# Refining a minibinder against a MobA/MobL family protein

The starting design, a 72-residue minibinder, rested a helix and a strand against its target, a MobA/MobL family protein from Alphaproteobacteria.

Target sequence: MYERTGAVHDYTRKSDIQHSEIMAPEGAPDWSLDRPALWNAVEASERRKNAQLAREVQLALPRELDADRQIALLRGFVRDEFVSRGMAADFPLHDHTGDGQAQPNAHVMLTMRSIDKTGFGLKVRDWRR

Starting design: MSRRRRRRRRYRVREVSIPASVERSMREAGMRYVRKMYLEELGLSPEEADRRLKRVQFRIRVYVREYEEEER

The two are predicted to dock like this:
Amino acid sequence: MYERTGAVHDYTRKSDIQHSEIMAPEGAPDWSLDRPALWNAVEASERRKNAQLAREVQLALPRELDADRQIALLRGFVRDEFVSRGMAADFPLHDHTGDGQAQPNAHVMLTMRSIDKTGFGLKVRDWRR
Amino acid sequence: MSRRRRRRRRYRVREVSIPASVERSMREAGMRYVRKMYLEELGLSPEEADRRLKRVQFRIRVYVREYEEEER
């Protein structure tokens, strides 16, 4: 199991039913589950002027699944395809309110680097194969 | 003379191509999750699950977020 889930505080549970989540590998530091702390740490760890900071994966979710199952699908996919490889994933869920014509999409922000108990490691490249 | 305050960092987002084999592998992983839900949560037979999977679209696009270069 390579999963820790996001902070209990703020946007994920209380502001409305739309949820957001951060997943990180087991053993990752607590700051990796706090959205501002995570992304500030990413910026601090990338010192080059033109550094790549994140990957963003956009998934068109199956329309025939209800919202709860779309969320479950997304969480499982993110865990197995990205977090298992050492990345932290930050994914606010869309509430299917686009411009009325857009397909439901999930936007998953991924750290470029793996995360473990000591912080950021090497850039993760092998998911490309 | 005064020191320049740090320039505001700006990002750009650029779509990247991924190898067809990687896209296929990720799509297949997603379809396995859908199939599992059909079987375990919806209680469908394997045959019905596979029939419904033929209509599922699981599309993946990948972008990189990176710092912009300085303006000239």
């Amino acid at each position: 199991m390579y999963e820790r889930t996001g902070a209990v505080h703020d946007y994920t549970r209380k502001s409305d039913i739309q949820h957001s989540e951060i997943m990180a590998p087991e053993g990752a530091p607590d700051w990796s589950l706090d959205r501002p702390a995570l992304w500030n740490a990413v910026e601090a760890s990338e010192r080059r002027k033109n550094a790549q900071l994140a990957r963003e994966v956009q998934l068109a979710l199956p329309r025939e699944l209800d919202a709860d199952r779309q969320i479950a699908l997304l969480r499982g996919f993110v865990r197995d395809e990205f977090v298992s490889r050492g990345m932290a994933a930050d994914f606010p869920l869309h509430d299917h309110t686009g411009d009325g014509q857009a397909q439901p999409n999930a936007h998953v922000m991924l750290t470029m680097r793996s995360i473990d108990k000591t912080g950021f490691g090497l850039k993760v490249r092998d998911w490309r194969r | 003379m005064s020191r320049r305050r740090r320039r505001r960092r700006r990002y750009r987002v650029r779509e990247v191509s991924i190898p067809a084999s990687v896209e296929r592998s990720m799509r297949e992983a997603g379809m396995r999750y859908v199939r599992k839900m059909y079987l375990e949560e919806l209680g469908l037979s394997p045959e019905e699950a596979d029939r419904r999977l033929k209509r599922v679209q699981f599309r993946i696009r990948v972008y990189v977020r990176e710092y912009e270069e300085e303006e000239r």

The binder's second strand paired with the target backbone between Ala51 and Ala60, while its first helix covered a hydrophobic patch around target Leu73 and Phe77.

All structures and effects described here were computed, not measured. Each mutant was built on the best design so far, called the reference, and only improvements were kept. Residues belong to the binder unless labelled as the target's.

## 1. V22F, R65K

Val22 touched target Trp127; Arg65 contacted target Ala54 and Met109 and formed a salt bridge with target Glu56. The variant showed poorer predicted binding. Phe22 kept its partner, but Lys65 retained only backbone hydrogen bonds, so lost side-chain contacts may have contributed.

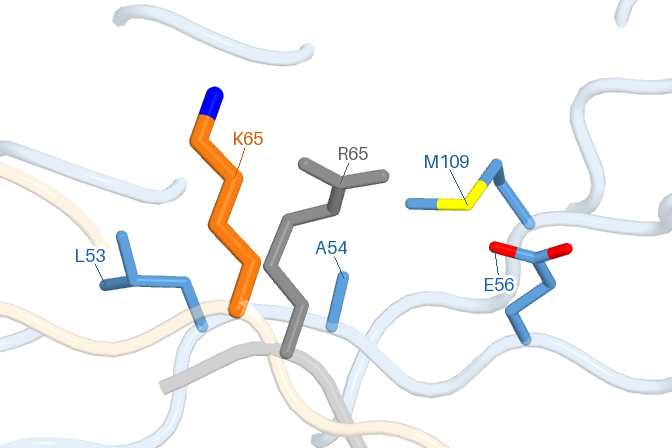
R65K, with the old side chain gray, the new one orange, and target Leu53, Ala54, Glu56 and Met109 blue. Only one of the repeated predictions is pictured each time, with dashes for its possible hydrogen bonds; the discussion ignores those that don't recur across predictions.

## 2. Y11E, E41M, V64M

Tyr11 hydrogen-bonded to target Glu43, Glu41 paired with target Arg69, and Val64 touched target Gln52. When modelled, the mutations appeared to leave binding unaffected. The binder shifted, and Glu11 lay near the like-charged target Glu43. Met41 touched target Arg69 and Met64 added target Asn50, perhaps offsetting that repulsion.

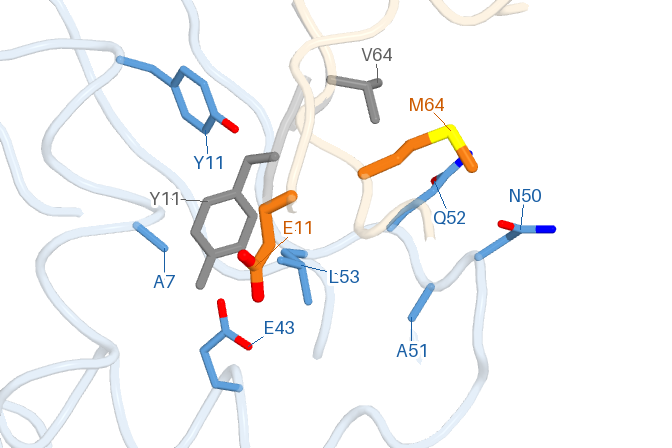
Y11E and V64M beside target Ala7, Glu43, Asn50 and Gln52.

## 3. Y38F, E41K, R59V

Tyr38 grazed target Glu64 and Leu65, Glu41 paired with target Arg69, and Arg59 bonded to the backbone of target Ala60. Predicted affinity did not depart from the reference. Each replacement leaned on those same partners, possibly compensating for the lost salt bridge.

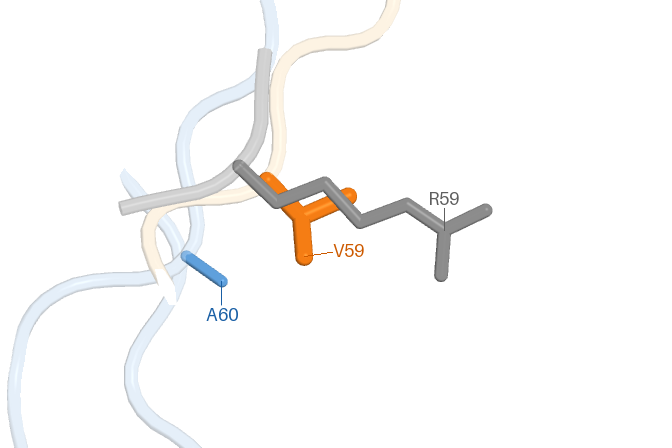
R59V beside target Ala60.

## 4. V64A, R65N, E68Q

Val64 touched target Gln52, Arg65 engaged target Ala54 and Glu56, and Glu68 brushed target Lys49. The modelled grip was no tighter or looser than before. Ala64 and Gln68 made little contact, but the binder shifted and Asn65 paired with the backbone of target Asn50 and Ala51, apparently a comparable arrangement.

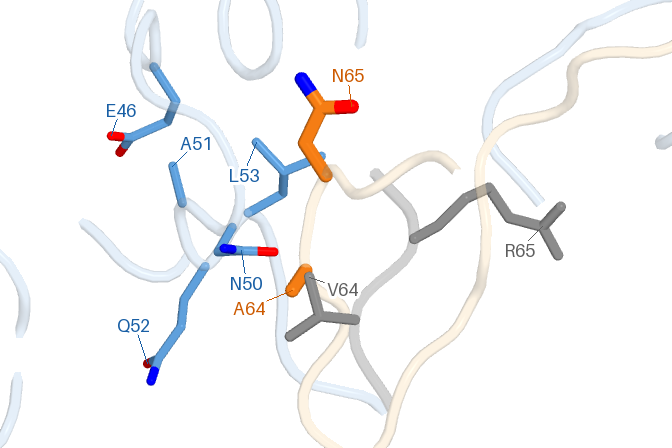
R65N and V64A near target Asn50 to Leu53, with the old binder overlaid on the new pose.

## 5. L42R, R61K, E66L

Leu42 rested against target Arg69, Arg61 paired with target Gln58, and Glu66 touched target Gln52. This mutant was expected to bind less tightly than the reference. Lys61 and Leu66 kept their partners, whereas Arg42 left target Arg69, plausibly because positive charges repel.

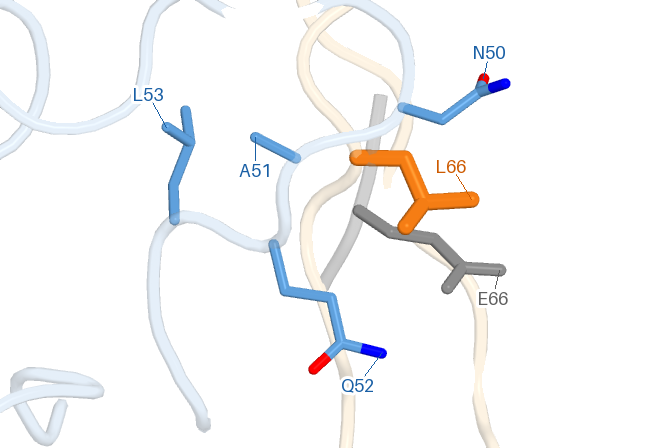
E66L beside target Asn50 to Leu53.

## 6. E41S, R61I, E66W

Glu41, Arg61 and Glu66 contacted target Arg69, Gln58 and Gln52, respectively. The variant showed unchanged computed binding. In a shifted pose, Ser41 made little contact, Ile61 paired with target Glu56, and Trp66 met target Asn50. The new strand alignment may have replaced what was lost.

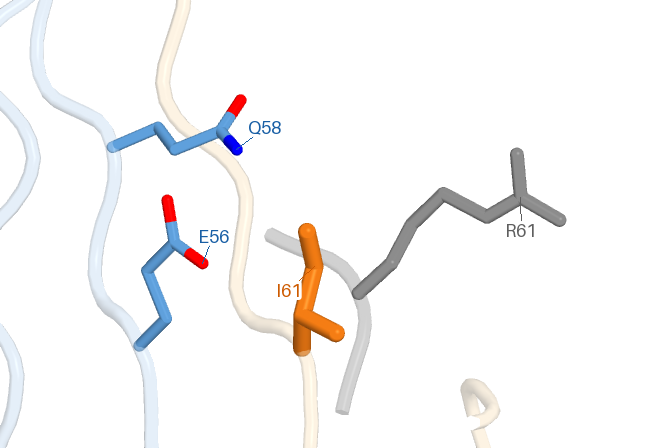
R61I near target Glu56 and Gln58, with the old binder overlaid on the new pose.

## 7. R9K, R14S, Y33V

Both arginines only skimmed the target, while Tyr33 covered the helical patch and hydrogen-bonded to target Gly76, Arg79 and Asp80. In the model, these mutations appeared to impair binding. Lys9 and Ser14 made no lasting contact, and Val33 reached only target Leu73. Valine's short, nonpolar side chain cannot supply those hydrogen bonds, a likely cost.

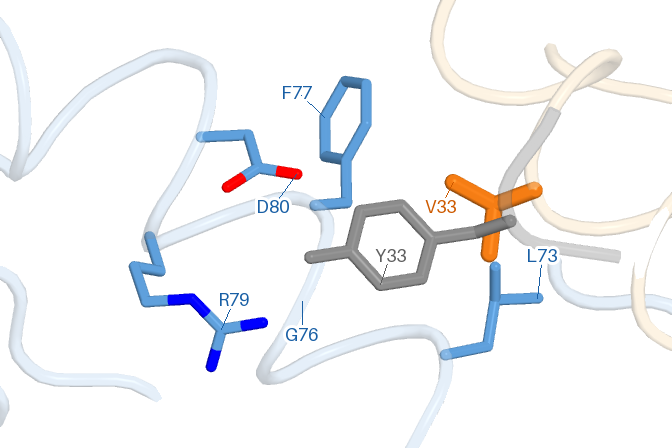
Y33V beside target Leu73, Gly76, Phe77, Arg79 and Asp80.

## 8. P19S, R65Y

Pro19 had no regular partner; Arg65 contacted target Ala54, Glu56 and Met109. Predicted affinity improved, and this mutant became the reference. Ser19 hydrogen-bonded to the backbone of target Arg129. Tyr65 kept the strand pairing, hydrogen-bonded to target Glu56, and lay against target Val8, Ala54 and Met109. A ring with a polar tip plausibly suits that mixed surface, although either mutation could have helped.

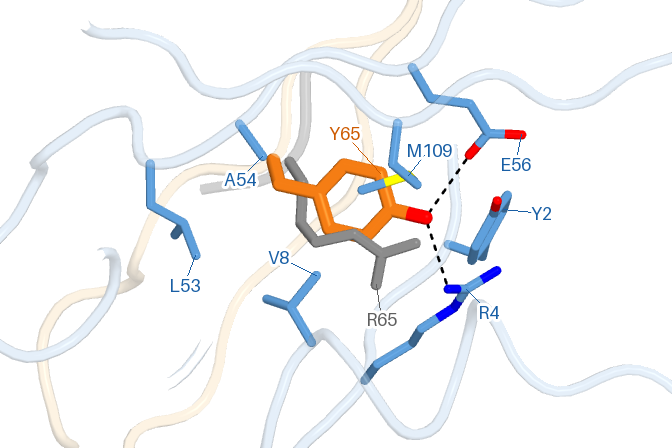
R65Y among target Val8, Ala54, Glu56 and Met109.

## 9. S17N, M26F, Y33Q

Ser17 lacked a stable contact, Met26 touched target Phe77, Phe82 and Trp127, and Tyr33 bonded to target Gly76 and Asp80. The computed grip was tighter than before, making this the reference. Asn17 remained unengaged, Phe26 kept the aromatic partners and added target Arg128, and Gln33 preserved both hydrogen bonds. Ile60 also reached target Val57 and Phe77, so fuller hydrophobic packing may explain the joint gain.

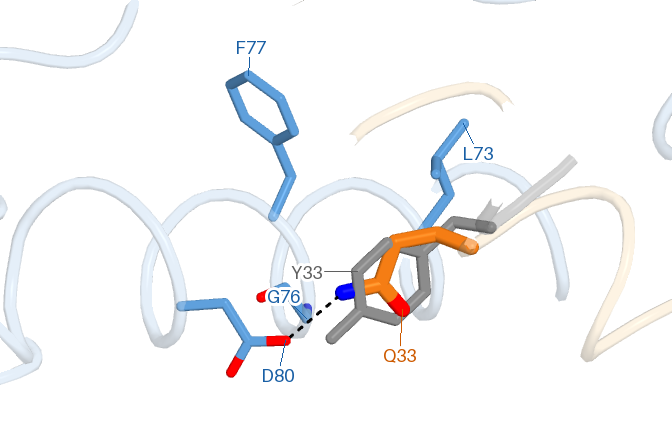
Y33Q beside target Leu73, Gly76, Phe77 and Asp80.

## 10. R9A, R55Y, V56L

Arg9 now bonded to the backbone of target Glu46 and Arg48, Arg55 grazed target Glu64, and Val56 touched target Pro62. The mutant was predicted to bind less tightly than the reference. Leu56 kept its partner, but Ala9 and Tyr55 had none. Losing the arginine's hydrogen bonds may have mattered, as may reduced packing by Phe58 and Ile60.

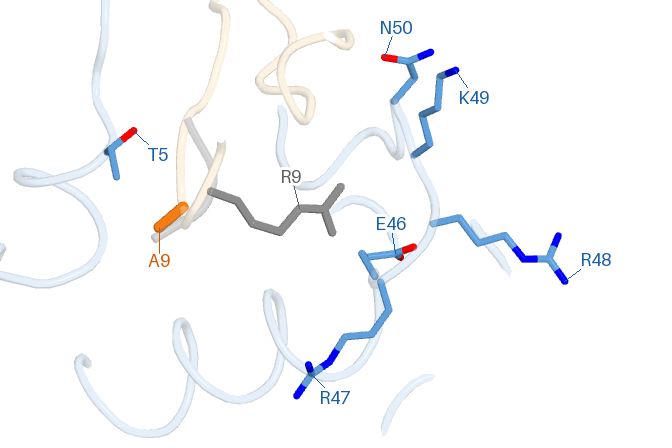
R9A beside target Glu46 to Asn50.

## 11. R55I, Q57M, R59E

Arg55 and Gln57 made only glancing contacts, and Arg59 paired with target Ala60. The variant showed essentially unchanged predicted binding. Ile55 stayed peripheral, Met57 gained a backbone hydrogen bond to target Gln103, and Glu59 kept the pairing. Bonding through the backbone probably explains why the charge reversal was tolerated.

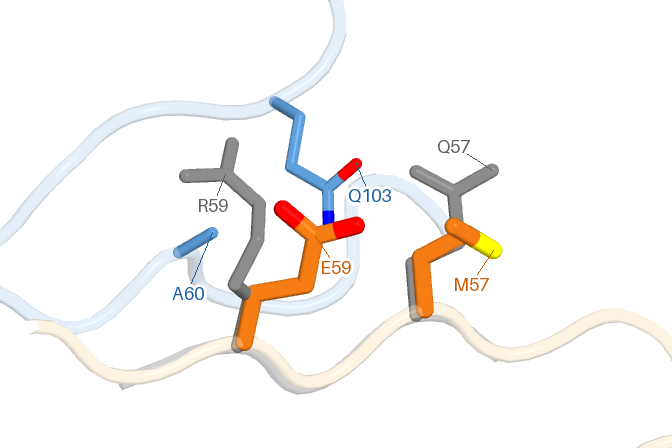
Q57M and R59E beside target Ala60 and Gln103.

## 12. Y38F, Y63K

Tyr38 brushed target Glu64 and Leu65; Tyr63 paired with target Glu56 and touched target Gln58. Modelled together, the mutations appeared to leave binding unaffected. Lys63 kept only the backbone bond, while Phe38 settled against target Leu65, perhaps an even trade.

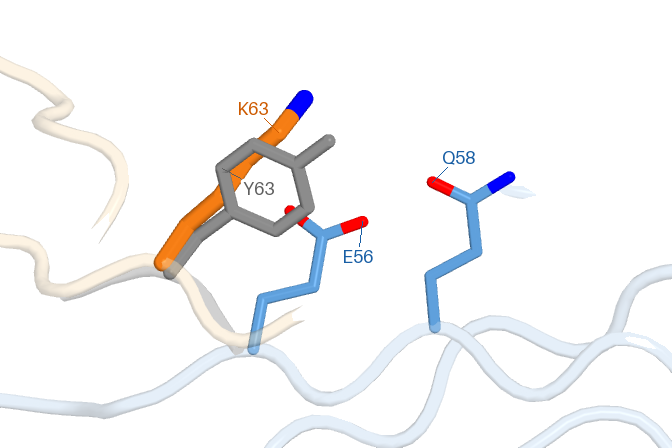
Y63K beside target Glu56 and Gln58.

## 13. V22E, Q57M, E70N

Val22 touched target Arg128, Gln57 skimmed target Gln103 and nearby residues, and Glu70 had no consistent partner. Computed affinity stayed level with the reference. Glu22 still met target Arg128 and the other replacements added nothing firm, which likely left the interface much as it was.

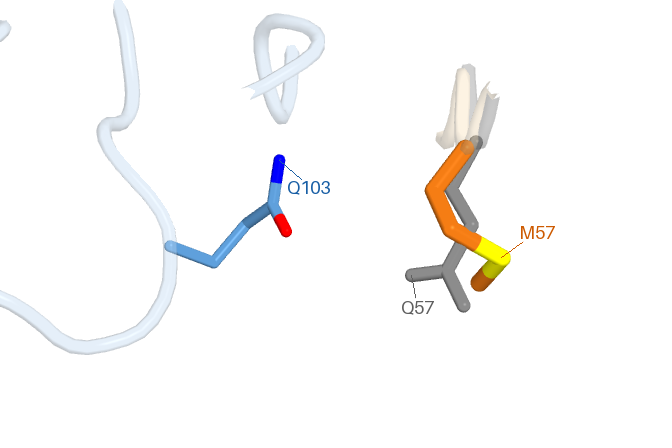
Q57M beside target Gln103.

## 14. V22T, A29G, F58K

Val22 touched target Arg128, Ala29 met target Glu81, and Phe58 nestled against target Leu59, Leu73 and Phe77. The predicted grip was far looser than before. All three positions disengaged and the binder shifted. Charged lysine probably suited the hydrophobic patch poorly, and glycine may also have destabilized the helix.

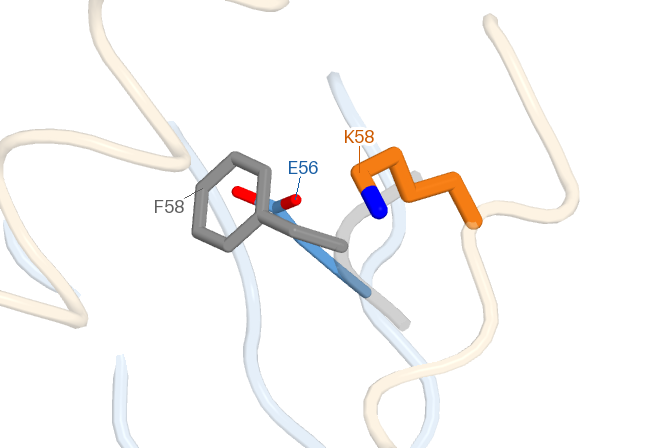
F58K and target Glu56, with the old binder overlaid on the new pose.

## 15. A29Y, E41D

Ala29 touched target Glu81, and Glu41 formed a salt bridge with target Arg69. The mutant was expected to bind about as well as the reference. Tyr29 reached target Gly76, Phe77 and Asp80; Asp41 kept the bridge but approached the like-charged target Asp66. As the binder moved, Phe26 lost target Phe82 and Trp127, so gains and losses may have cancelled.

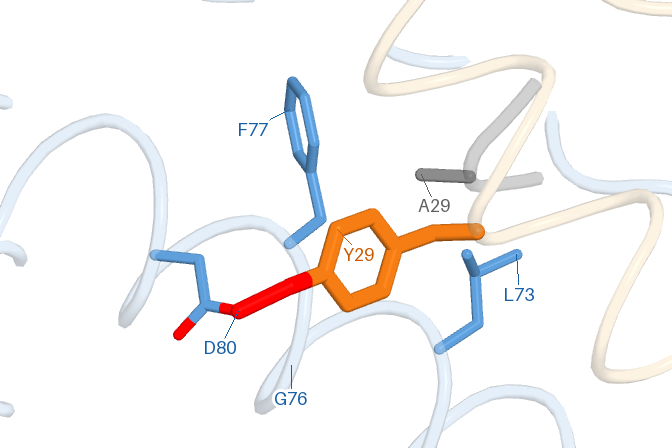
A29Y near target Gly76, Phe77 and Asp80, with the old binder overlaid on the new pose.

## 16. R3Y, L42M, R59S

Arg3 had no lasting contact, Leu42 by now only grazed target Arg69, and Arg59 paired with target Ala60. The variant showed better predicted binding and became the reference. Tyr3 stayed unengaged, Ser59 kept the pairing, and Met42 rested against target Arg69. Flexible methionine may fit along that arginine's aliphatic stem, but Phe58 also gained target Leu61, and no mutation was tested alone.

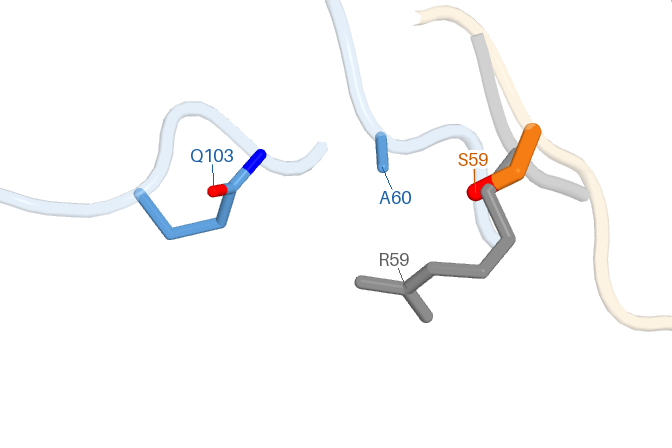
R59S beside target Ala60 and Gln103.

## 17. R9E, A29R, F58V

Arg9 bonded to target Glu46 and Arg48, Ala29 touched target Glu81, and Phe58 contacted target Leu61, Pro62, Leu73 and Phe77. Predicted affinity declined steeply from the reference. Arg29 gained a salt bridge with target Glu81, but Glu9 lost the hydrogen bonds and Val58 reached only target Pro62. Valine was probably too small for the patch, though the loss at position 9 could share the blame.

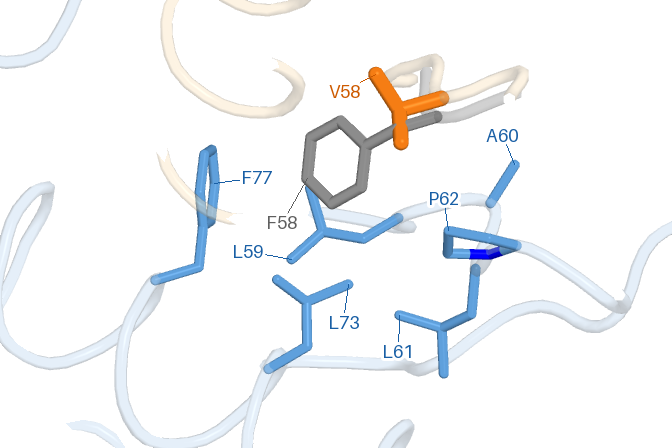
F58V among target Leu61, Pro62, Leu73 and Phe77.

## The final design and what the target wants

Mutant 16 was the best overall, with far better predicted binding than the start. It carried R3Y, S17N, P19S, M26F, Y33Q, L42M, R59S and R65Y.

Final design: MSYRRRRRRRYRVREVNISASVERSFREAGMRQVRKMYLEEMGLSPEEADRRLKRVQFSIRVYVYEYEEEER

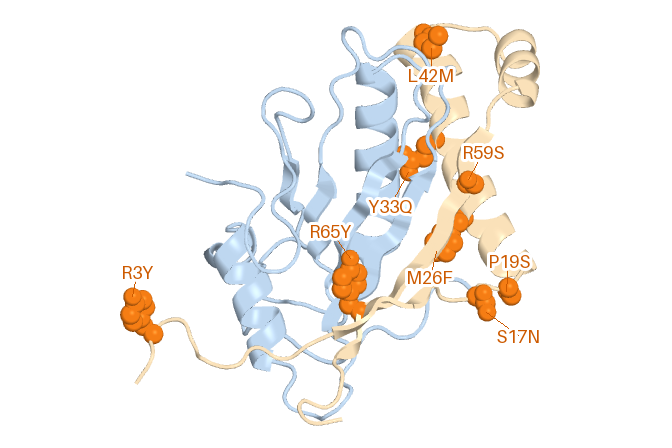
The final complex, with the target pale blue, the binder pale orange, and side chains differing from the start as orange spheres.

Because mutations came in groups, preferences at single positions remain inferences. The predictions favor a strand paired with the target backbone through positions 59 to 67, with large hydrophobic side chains, Phe26, Phe58 and Ile60, gathered around target Phe77. They also favor tyrosine at 65, a long hydrogen-bonding residue such as glutamine at 33, arginine at 9 to reach the target's loop backbone, and methionine at 42. Positions 41 and 59 accepted varied chemistry.

The modelled results argue against a small or charged residue at 58 above all, and more tentatively against valine at 33, arginine at 42, lysine at 65, or removing Arg9.